# Mutating a minibinder against a bacterial NYN domain-containing protein

Target, a bacterial NYN domain-containing protein: MAREFKNHAYIDANNLYKGINSLGWRLDFKRFRRFLQDRHAVKKAYIFIGFIAANAGLYRDLQNWGYTVIFKPTVPGYKGKVKGNCDGELILQVMADFASDSSDPCEKAVIVTGDGDFACLINYLEPRSRLEILLSPVEAQCSILLKKATPKVTYLEQMKGKLELILPKLSEQK

Starting minibinder: MRRRPLTPFEREILRFLRREAARSPSARRLLREFEAYLAGDDDDGSIELFMYFMHEYERLVRELAQ

Structure prediction before any mutation:
Amino acid sequence: MAREFKNHAYIDANNLYKGINSLGWRLDFKRFRRFLQDRHAVKKAYIFIGFIAANAGLYRDLQNWGYTVIFKPTVPGYKGKVKGNCDGELILQVMADFASDSSDPCEKAVIVTGDGDFACLINYLEPRSRLEILLSPVEAQCSILLKKATPKVTYLEQMKGKLELILPKLSEQK
Amino acid sequence: MRRRPLTPFEREILRFLRREAARSPSARRLLREFEAYLAGDDDDGSIELFMYFMHEYERLVRELAQ
Repeated sequence: MAREFKNHAYIDANNLYKGINSLGWRLDFKRFRRFLQDRHAVKKAYIFIGFIAANAGLYRDLQNWGYTVIFKPTVPGYKGKVKGNCDGELILQVMADFASDSSDPCEKAVIVTGDGDFACLINYLEPRSRLEILLSPVEAQCSILLKKATPKVTYLEQMKGKLELILPKLSEQK
Repeated sequence: MRRRPLTPFEREILRFLRREAARSPSARRLLREFEAYLAGDDDDGSIELFMYFMHEYERLVRELAQ
């Protein structure tokens, strides 16, 4: 393979999970990692996700499938829920990767979210020709601020056939 | 009666675990955890717990299919 993959993907896990869940299908994260590489030249795919110890298996599988898992800072929330916001960690990672002294520089970013809190990041990247694509789970849920920030949007709901997780059907025995 | 209806995924997981619990200790264990989660007084379940049950369900389905 002679082509260099120089892009990074930055994935807002909570927004992605919530969006795809609302469509009634499950994202195949292994296929999604392959899609990021093949369609958008992604060499490194960051996924920003809240930490709970029970999910150690999920985090291991994400790493094995080719994601770099970044845990967002959290505090115990009311009723034991994890509270945190990955916006800061995601934006910081993009800025660090674009810095002139980066050890792993990024040519263009793939941003995966529908959350309008990232409109500032898109407005920074787009005029600098540093945005490869915005991938948003659900068009109806994608913030108007993001839609105004860039015409380069793909909605994952349109890609069910390529990205859906298909589970085996069980017989009554094994 | 629950305070809210089950989501489609919650119904799928619950039906599967109840069916498999007799022959799978893993299914029985996950069913107990999931029923406790569903019976909570609070329907503001964290996205991290949702991810947990989805991931464990998917792994168990694959294990039992092999």

Nothing here is measured: every structure and every effect on binding comes from a prediction model.

## 1. E12Y/V61W

Mutant E12Y/V61W shows no change in predicted affinity, so the starting design remains the incumbent. In binder helix 1, Tyr12 gives up the salt bridge from Glu12 to target Arg26. In helix 3, the larger Trp61 keeps valine's contacts with target Leu167 and Pro168, reaches Leu170 and hydrogen-bonds to the Pro168 backbone. The loss and gain may cancel.

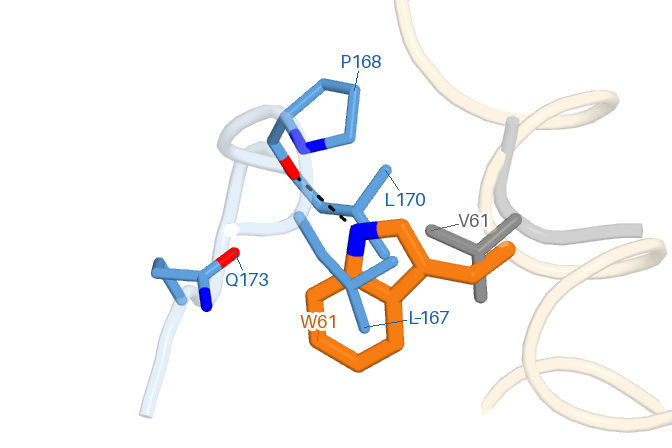
V61W beside target Leu167, Pro168, Leu170 and Gln173, with the old side chain gray, the new one orange and target residues blue. Throughout, dashed lines are the polar contacts of just the one model drawn; the text follows the consensus of the predictions, so the two can differ.

## 2. E20Y/M54Q

Modelled with the target, E20Y/M54Q is seemingly a stronger binder and becomes the incumbent. In helix 1, Glu20 only grazes target Leu170, whereas Tyr20 rests against it. In helix 3, Gln54 lies against target Arg26, as methionine does. An aromatic ring plausibly suits leucine better than a carboxylate, but the two mutations share the credit.

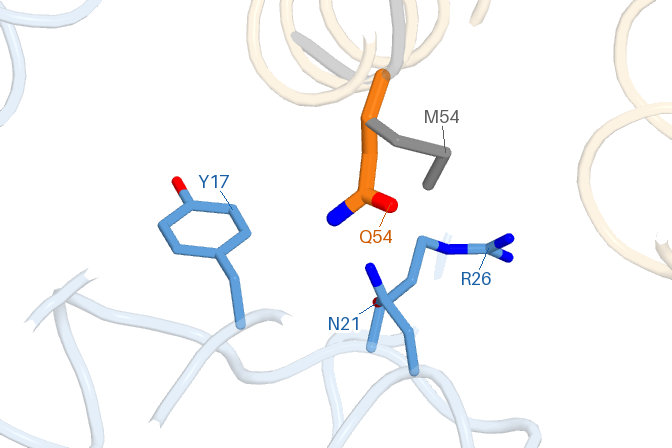
M54Q with target Tyr17, Asn21 and Arg26.

## 3. E58S/A65K

The E58S/A65K interaction loses predicted strength against the incumbent, and the pair is dropped. Both sit in helix 3. Glu58 spans target Arg26, Leu165 and Leu167, but the short serine reaches only Leu167. Lys65 keeps alanine's contact with target Pro168. Binder Phe9 also loses target Asn21, Gly24 and Trp25, so the cost may extend beyond the mutated sites.

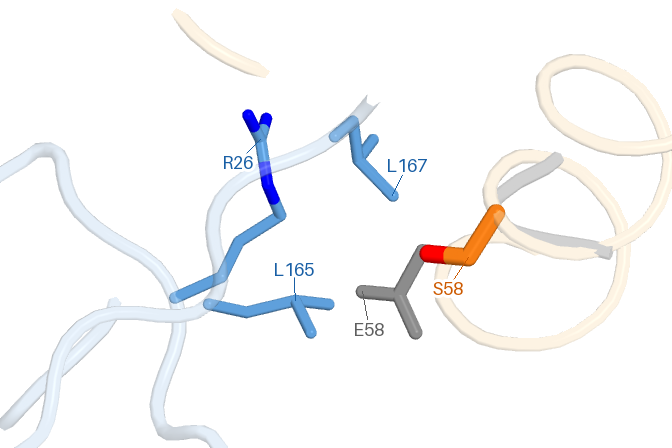
E58S with target Arg26, Leu165 and Leu167.

## 4. I47V/H55Y

Taken together, I47V/H55Y appears binding-neutral in the model, and the incumbent stays. In helix 3, the smaller Val47 retains target Asn14 and Lys18 but loses Tyr17. Tyr55 preserves histidine's contacts with target Gly57 and Leu58 and its hydrogen bond to Asp61, adding another to the Gly57 backbone. That extra bond brings no net benefit here.

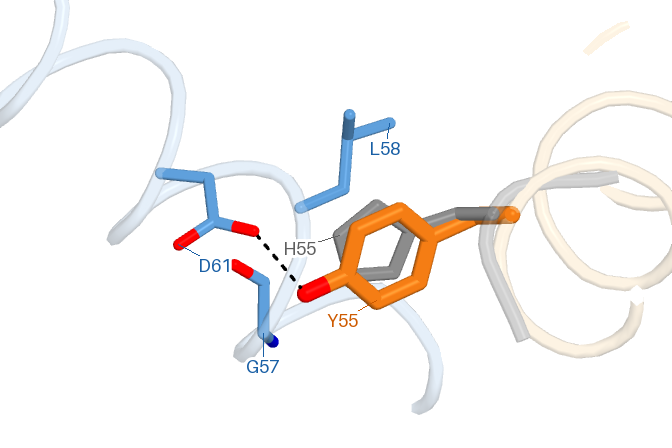
H55Y with target Gly57, Leu58 and Asp61.

## 5. I47V/F50S

The model gives I47V/F50S improved binding, making it the new incumbent. This time Val47 keeps all of isoleucine's partners, target Asn14, Tyr17 and Lys18. One helical turn along, Phe50 leans on target Asn21, while Ser50 instead hydrogen-bonds to Tyr17 through both backbone and side chain. A small polar residue may suit this spot better than a bulky ring, even though binder Tyr52 loses its backbone bond to target Asn55.

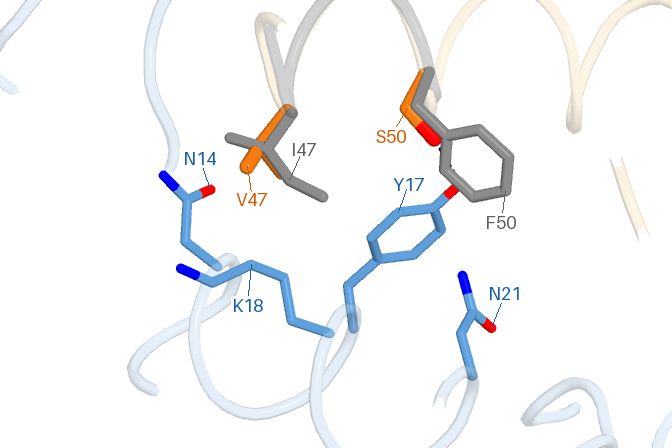
I47V/F50S with target Asn14, Tyr17, Lys18 and Asn21.

## 6. Y52M/Y57N

Mutant Y52M/Y57N shows a large loss in predicted affinity and is discarded. In helix 3, Met52 keeps tyrosine's contact with target Ala54 and adds Asn55. Tyr57 lies against target Arg26 and Leu167, whereas Asn57 hydrogen-bonds to Arg26 and leaves the leucine. New hydrogen bonds, including one from binder Gln54 to target Tyr17, apparently cannot make up for removing two aromatic rings. Either removal could be responsible.

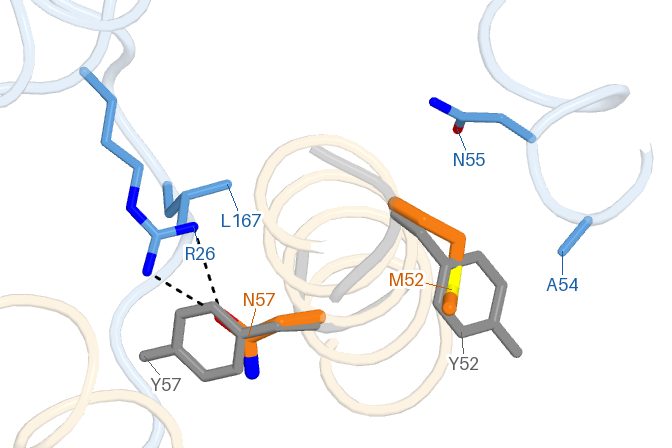
Y52M/Y57N with target Arg26, Ala54, Asn55 and Leu167.

## 7. H55Y/Y57F

In the modelled complex, H55Y/Y57F seems no different as a binder and is not kept. Tyr55 again adds a bond to the backbone of target Gly57 while holding Asp61. Phe57 matches tyrosine's contacts with target Arg26 and Leu167, suggesting that the ring matters more than the hydroxyl.

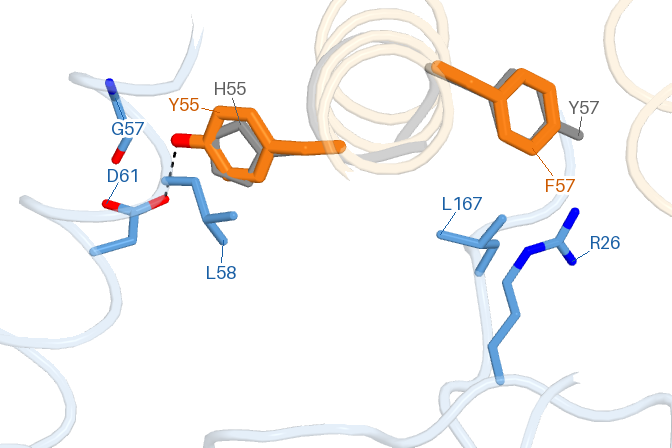
H55Y/Y57F with target Arg26, Gly57, Leu58, Asp61 and Leu167.

## 8. F9L/Y52K

The F9L/Y52K interaction is predicted to be weaker than the incumbent's, so the pair is rejected. In helix 1, Phe9 covers target Asn21, Gly24, Trp25 and Arg26, but leucine only brushes Asn21 and Arg26. Lys52 keeps target Ala54 and restores the backbone bond to Asn55. Losing the broad phenyl face is a plausible cause, although both mutants that replace Tyr52 have also fared worse.

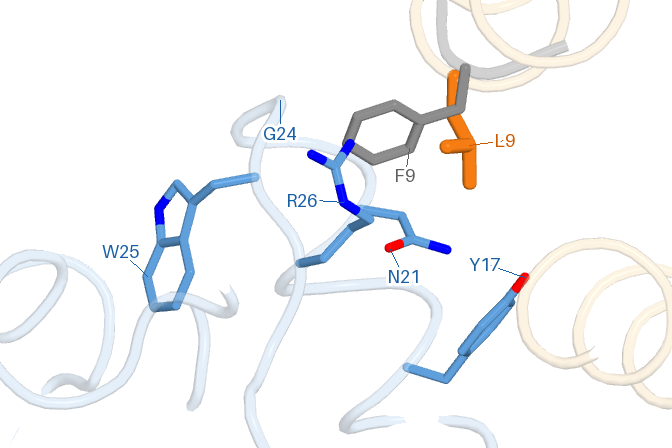
F9L with target Tyr17, Asn21, Gly24, Trp25 and Arg26.

## 9. R19Y/L64H

As a pair, R19Y/L64H appears neutral for predicted binding, leaving the incumbent in place. In helix 1, Arg19 skims target Glu172 and Gln173, while Tyr19 settles against Glu172. In helix 3, the more polar His64 gives up most of leucine's contact with target Leu170. These effects may offset each other, or both may be minor.

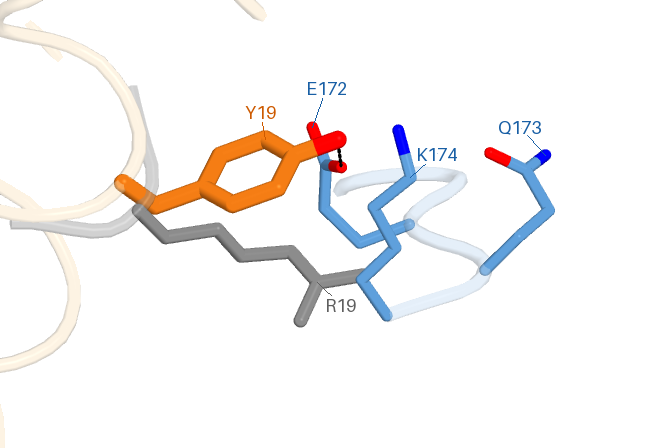
R19Y with target Glu172, Gln173 and Lys174.

## 10. R2P/Y57F

Predicted binding is unaltered for R2P/Y57F, and neither mutation is kept. Binder position 2 lies in a loop and makes no lasting target contact as arginine or proline. Phe57 again sits against target Arg26 and Leu167, a cleaner indication that the hydroxyl is dispensable.

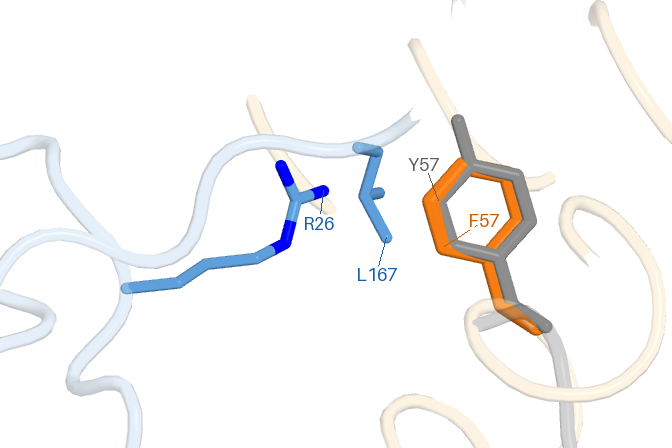
Y57F with target Arg26 and Leu167.

## 11. V47I/R59K

Mutant V47I/R59K leaves computed affinity about where it is, so the incumbent stands. Restoring Ile47 preserves contact with target Asn14, Tyr17 and Lys18. Further along helix 3, Lys59 loses only arginine's faint touch on target Gly57. Since either branched residue serves at 47, Ser50 probably accounts for the gain in mutant 5.

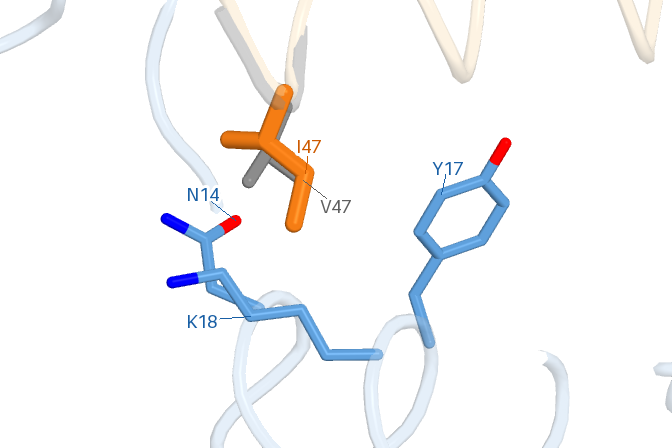
V47I with target Asn14, Tyr17 and Lys18.

## 12. R19A/D41E

Modelled in complex, R19A/D41E seems to bind much like the incumbent and is set aside. Ala19 trades marginal contact with target Glu172 and Gln173 for marginal contact with Lys174. In a binder loop, Glu41 loses aspartate's slight contact with target Lys79. Neither original charge seems to contribute much.

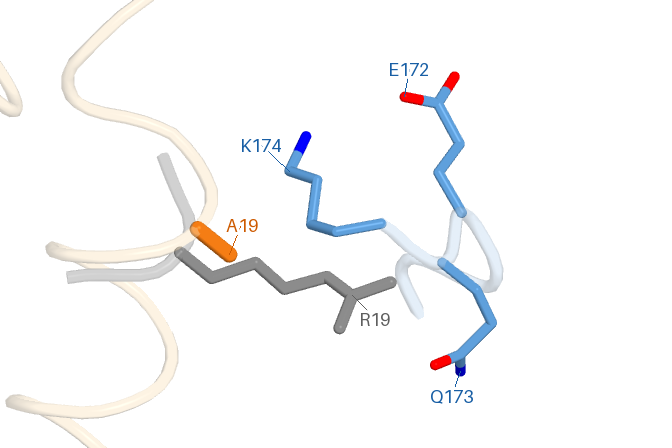
R19A with target Glu172, Gln173 and Lys174.

## 13. R19L/L49I

The R19L/L49I interaction keeps the predicted strength of the incumbent without replacing it. Leu19 makes no consistent target contact. In helix 3, Leu49 rests on target Ile52, which Ile49 scarcely reaches, perhaps because it branches closer to the backbone. That hydrophobic contact can apparently loosen at little cost.

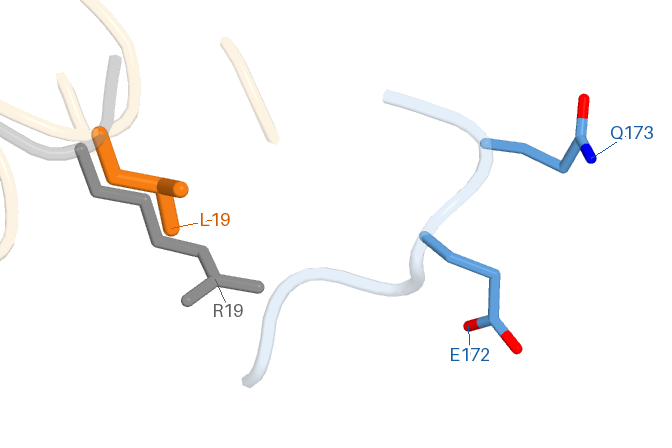
R19L with target Glu172 and Gln173.

## 14. R19Q/R23K

Together, R19Q/R23K appears binding-neutral in the prediction and is not adopted. Gln19 loses arginine's light touch on target Glu172 and Gln173, and binder loop position 23 has no stable partner before or after. Position 19 has now accepted aromatic, small, aliphatic and polar replacements, as expected at an interface rim.

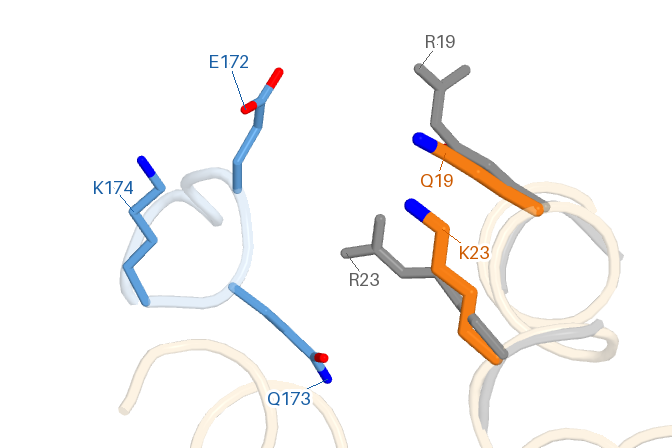
R19Q/R23K with target Glu172, Gln173 and Lys174.

## 15. F16M/E48M

The model gives F16M/E48M severely impaired binding, and the incumbent stays. In helix 1, Met16 meets target Lys169 in place of phenylalanine's partner, Leu170. In helix 3, Met48 keeps glutamate's contacts with target Gly50 and Ile52 and the backbone bond to Asn55.

The binder also shifts, with its Phe9 leaving target Asn21, Gly24 and Trp25 for Leu165 and Leu167. Phe16 may help position helix 1, but the lost charge at 48 could matter too.

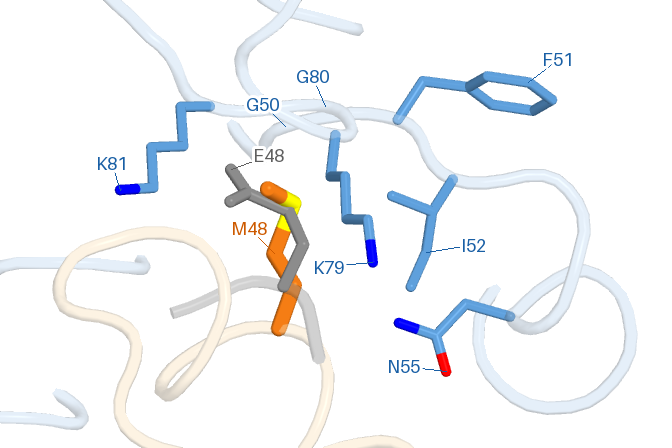
E48M with target Gly50, Phe51, Ile52, Asn55, Lys79, Gly80 and Lys81.

## 16. Q54M/R62F

Mutant Q54M/R62F shows no real change in predicted affinity and is not carried forward. In helix 3, Met54 adds target Tyr17 to the Arg26 contact, and Phe62 extends from arginine's partner, target Pro168, to Leu165 and Leu167. The contacts do not explain why this added packing brings nothing. Tolerance of Met54 hints that Tyr20 drives the gain in mutant 2, though Phe62 could mask a loss.

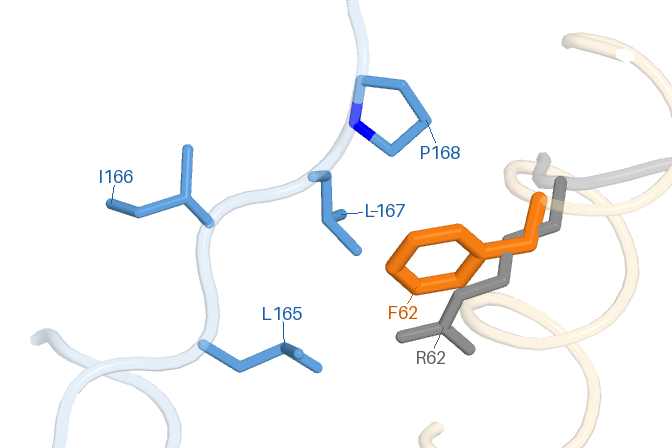
R62F with target Leu165, Ile166, Leu167 and Pro168.

## 17. D42E/V61I

Modelled with the target, D42E/V61I is seemingly an equivalent binder, so the incumbent remains. Binder loop position 42 stays clear of the target, and Ile61 touches target Pro168 just as valine does. Binder Asp43 gains a salt bridge to target Lys81, perhaps offset by binder Tyr57 and Arg62 losing target Leu167 and Pro168, respectively.

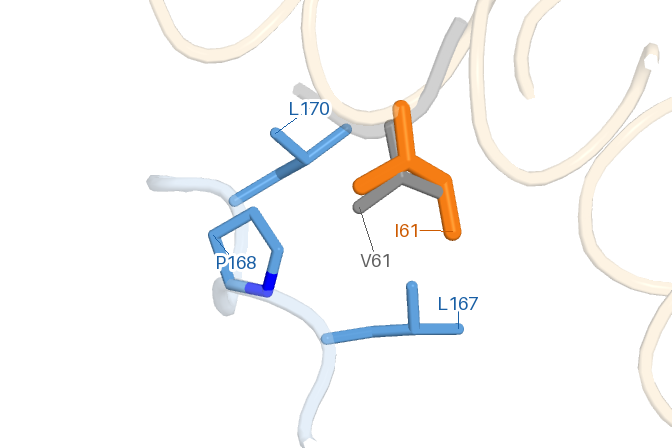
V61I with target Leu167, Pro168 and Leu170.

## What this target wants

The best design is mutant 5, which carries E20Y/I47V/F50S/M54Q. It is predicted to bind far better than the start, with a confidently modelled interface.

Final sequence: MRRRPLTPFEREILRFLRRYAARSPSARRLLREFEAYLAGDDDDGSVELSMYFQHEYERLVRELAQ

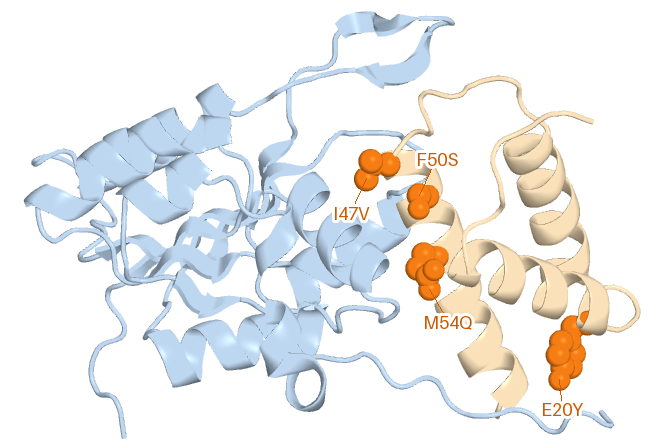
The final complex, with the target pale blue, the binder pale orange and side chains that differ from the start as orange spheres.

On binder helix 1, the predictions favor aromatic rings: Phe9 across target Asn21 and Gly24 through Arg26, with Phe16 and Tyr20 against target Leu170.

On helix 3, they favor valine or isoleucine at 47 and a small hydrogen-bonding serine at 50, both against target Tyr17. Histidine or tyrosine at 55 can bond to target Asp61, and tyrosine or phenylalanine at 57 covers target Arg26 and Leu167. Binder Met51, against target Ala13, Tyr17, Ile49 and Leu58, looks central but is never varied.

The predictions argue against removing the rings at binder positions 9, 16, 52 and 57, shortening Glu58 or swapping Glu48 for methionine, although each warning comes from paired mutations. Varying position 19 or the loops, or adding bulk at 61 and 62, brings no predicted gain in the combinations tried.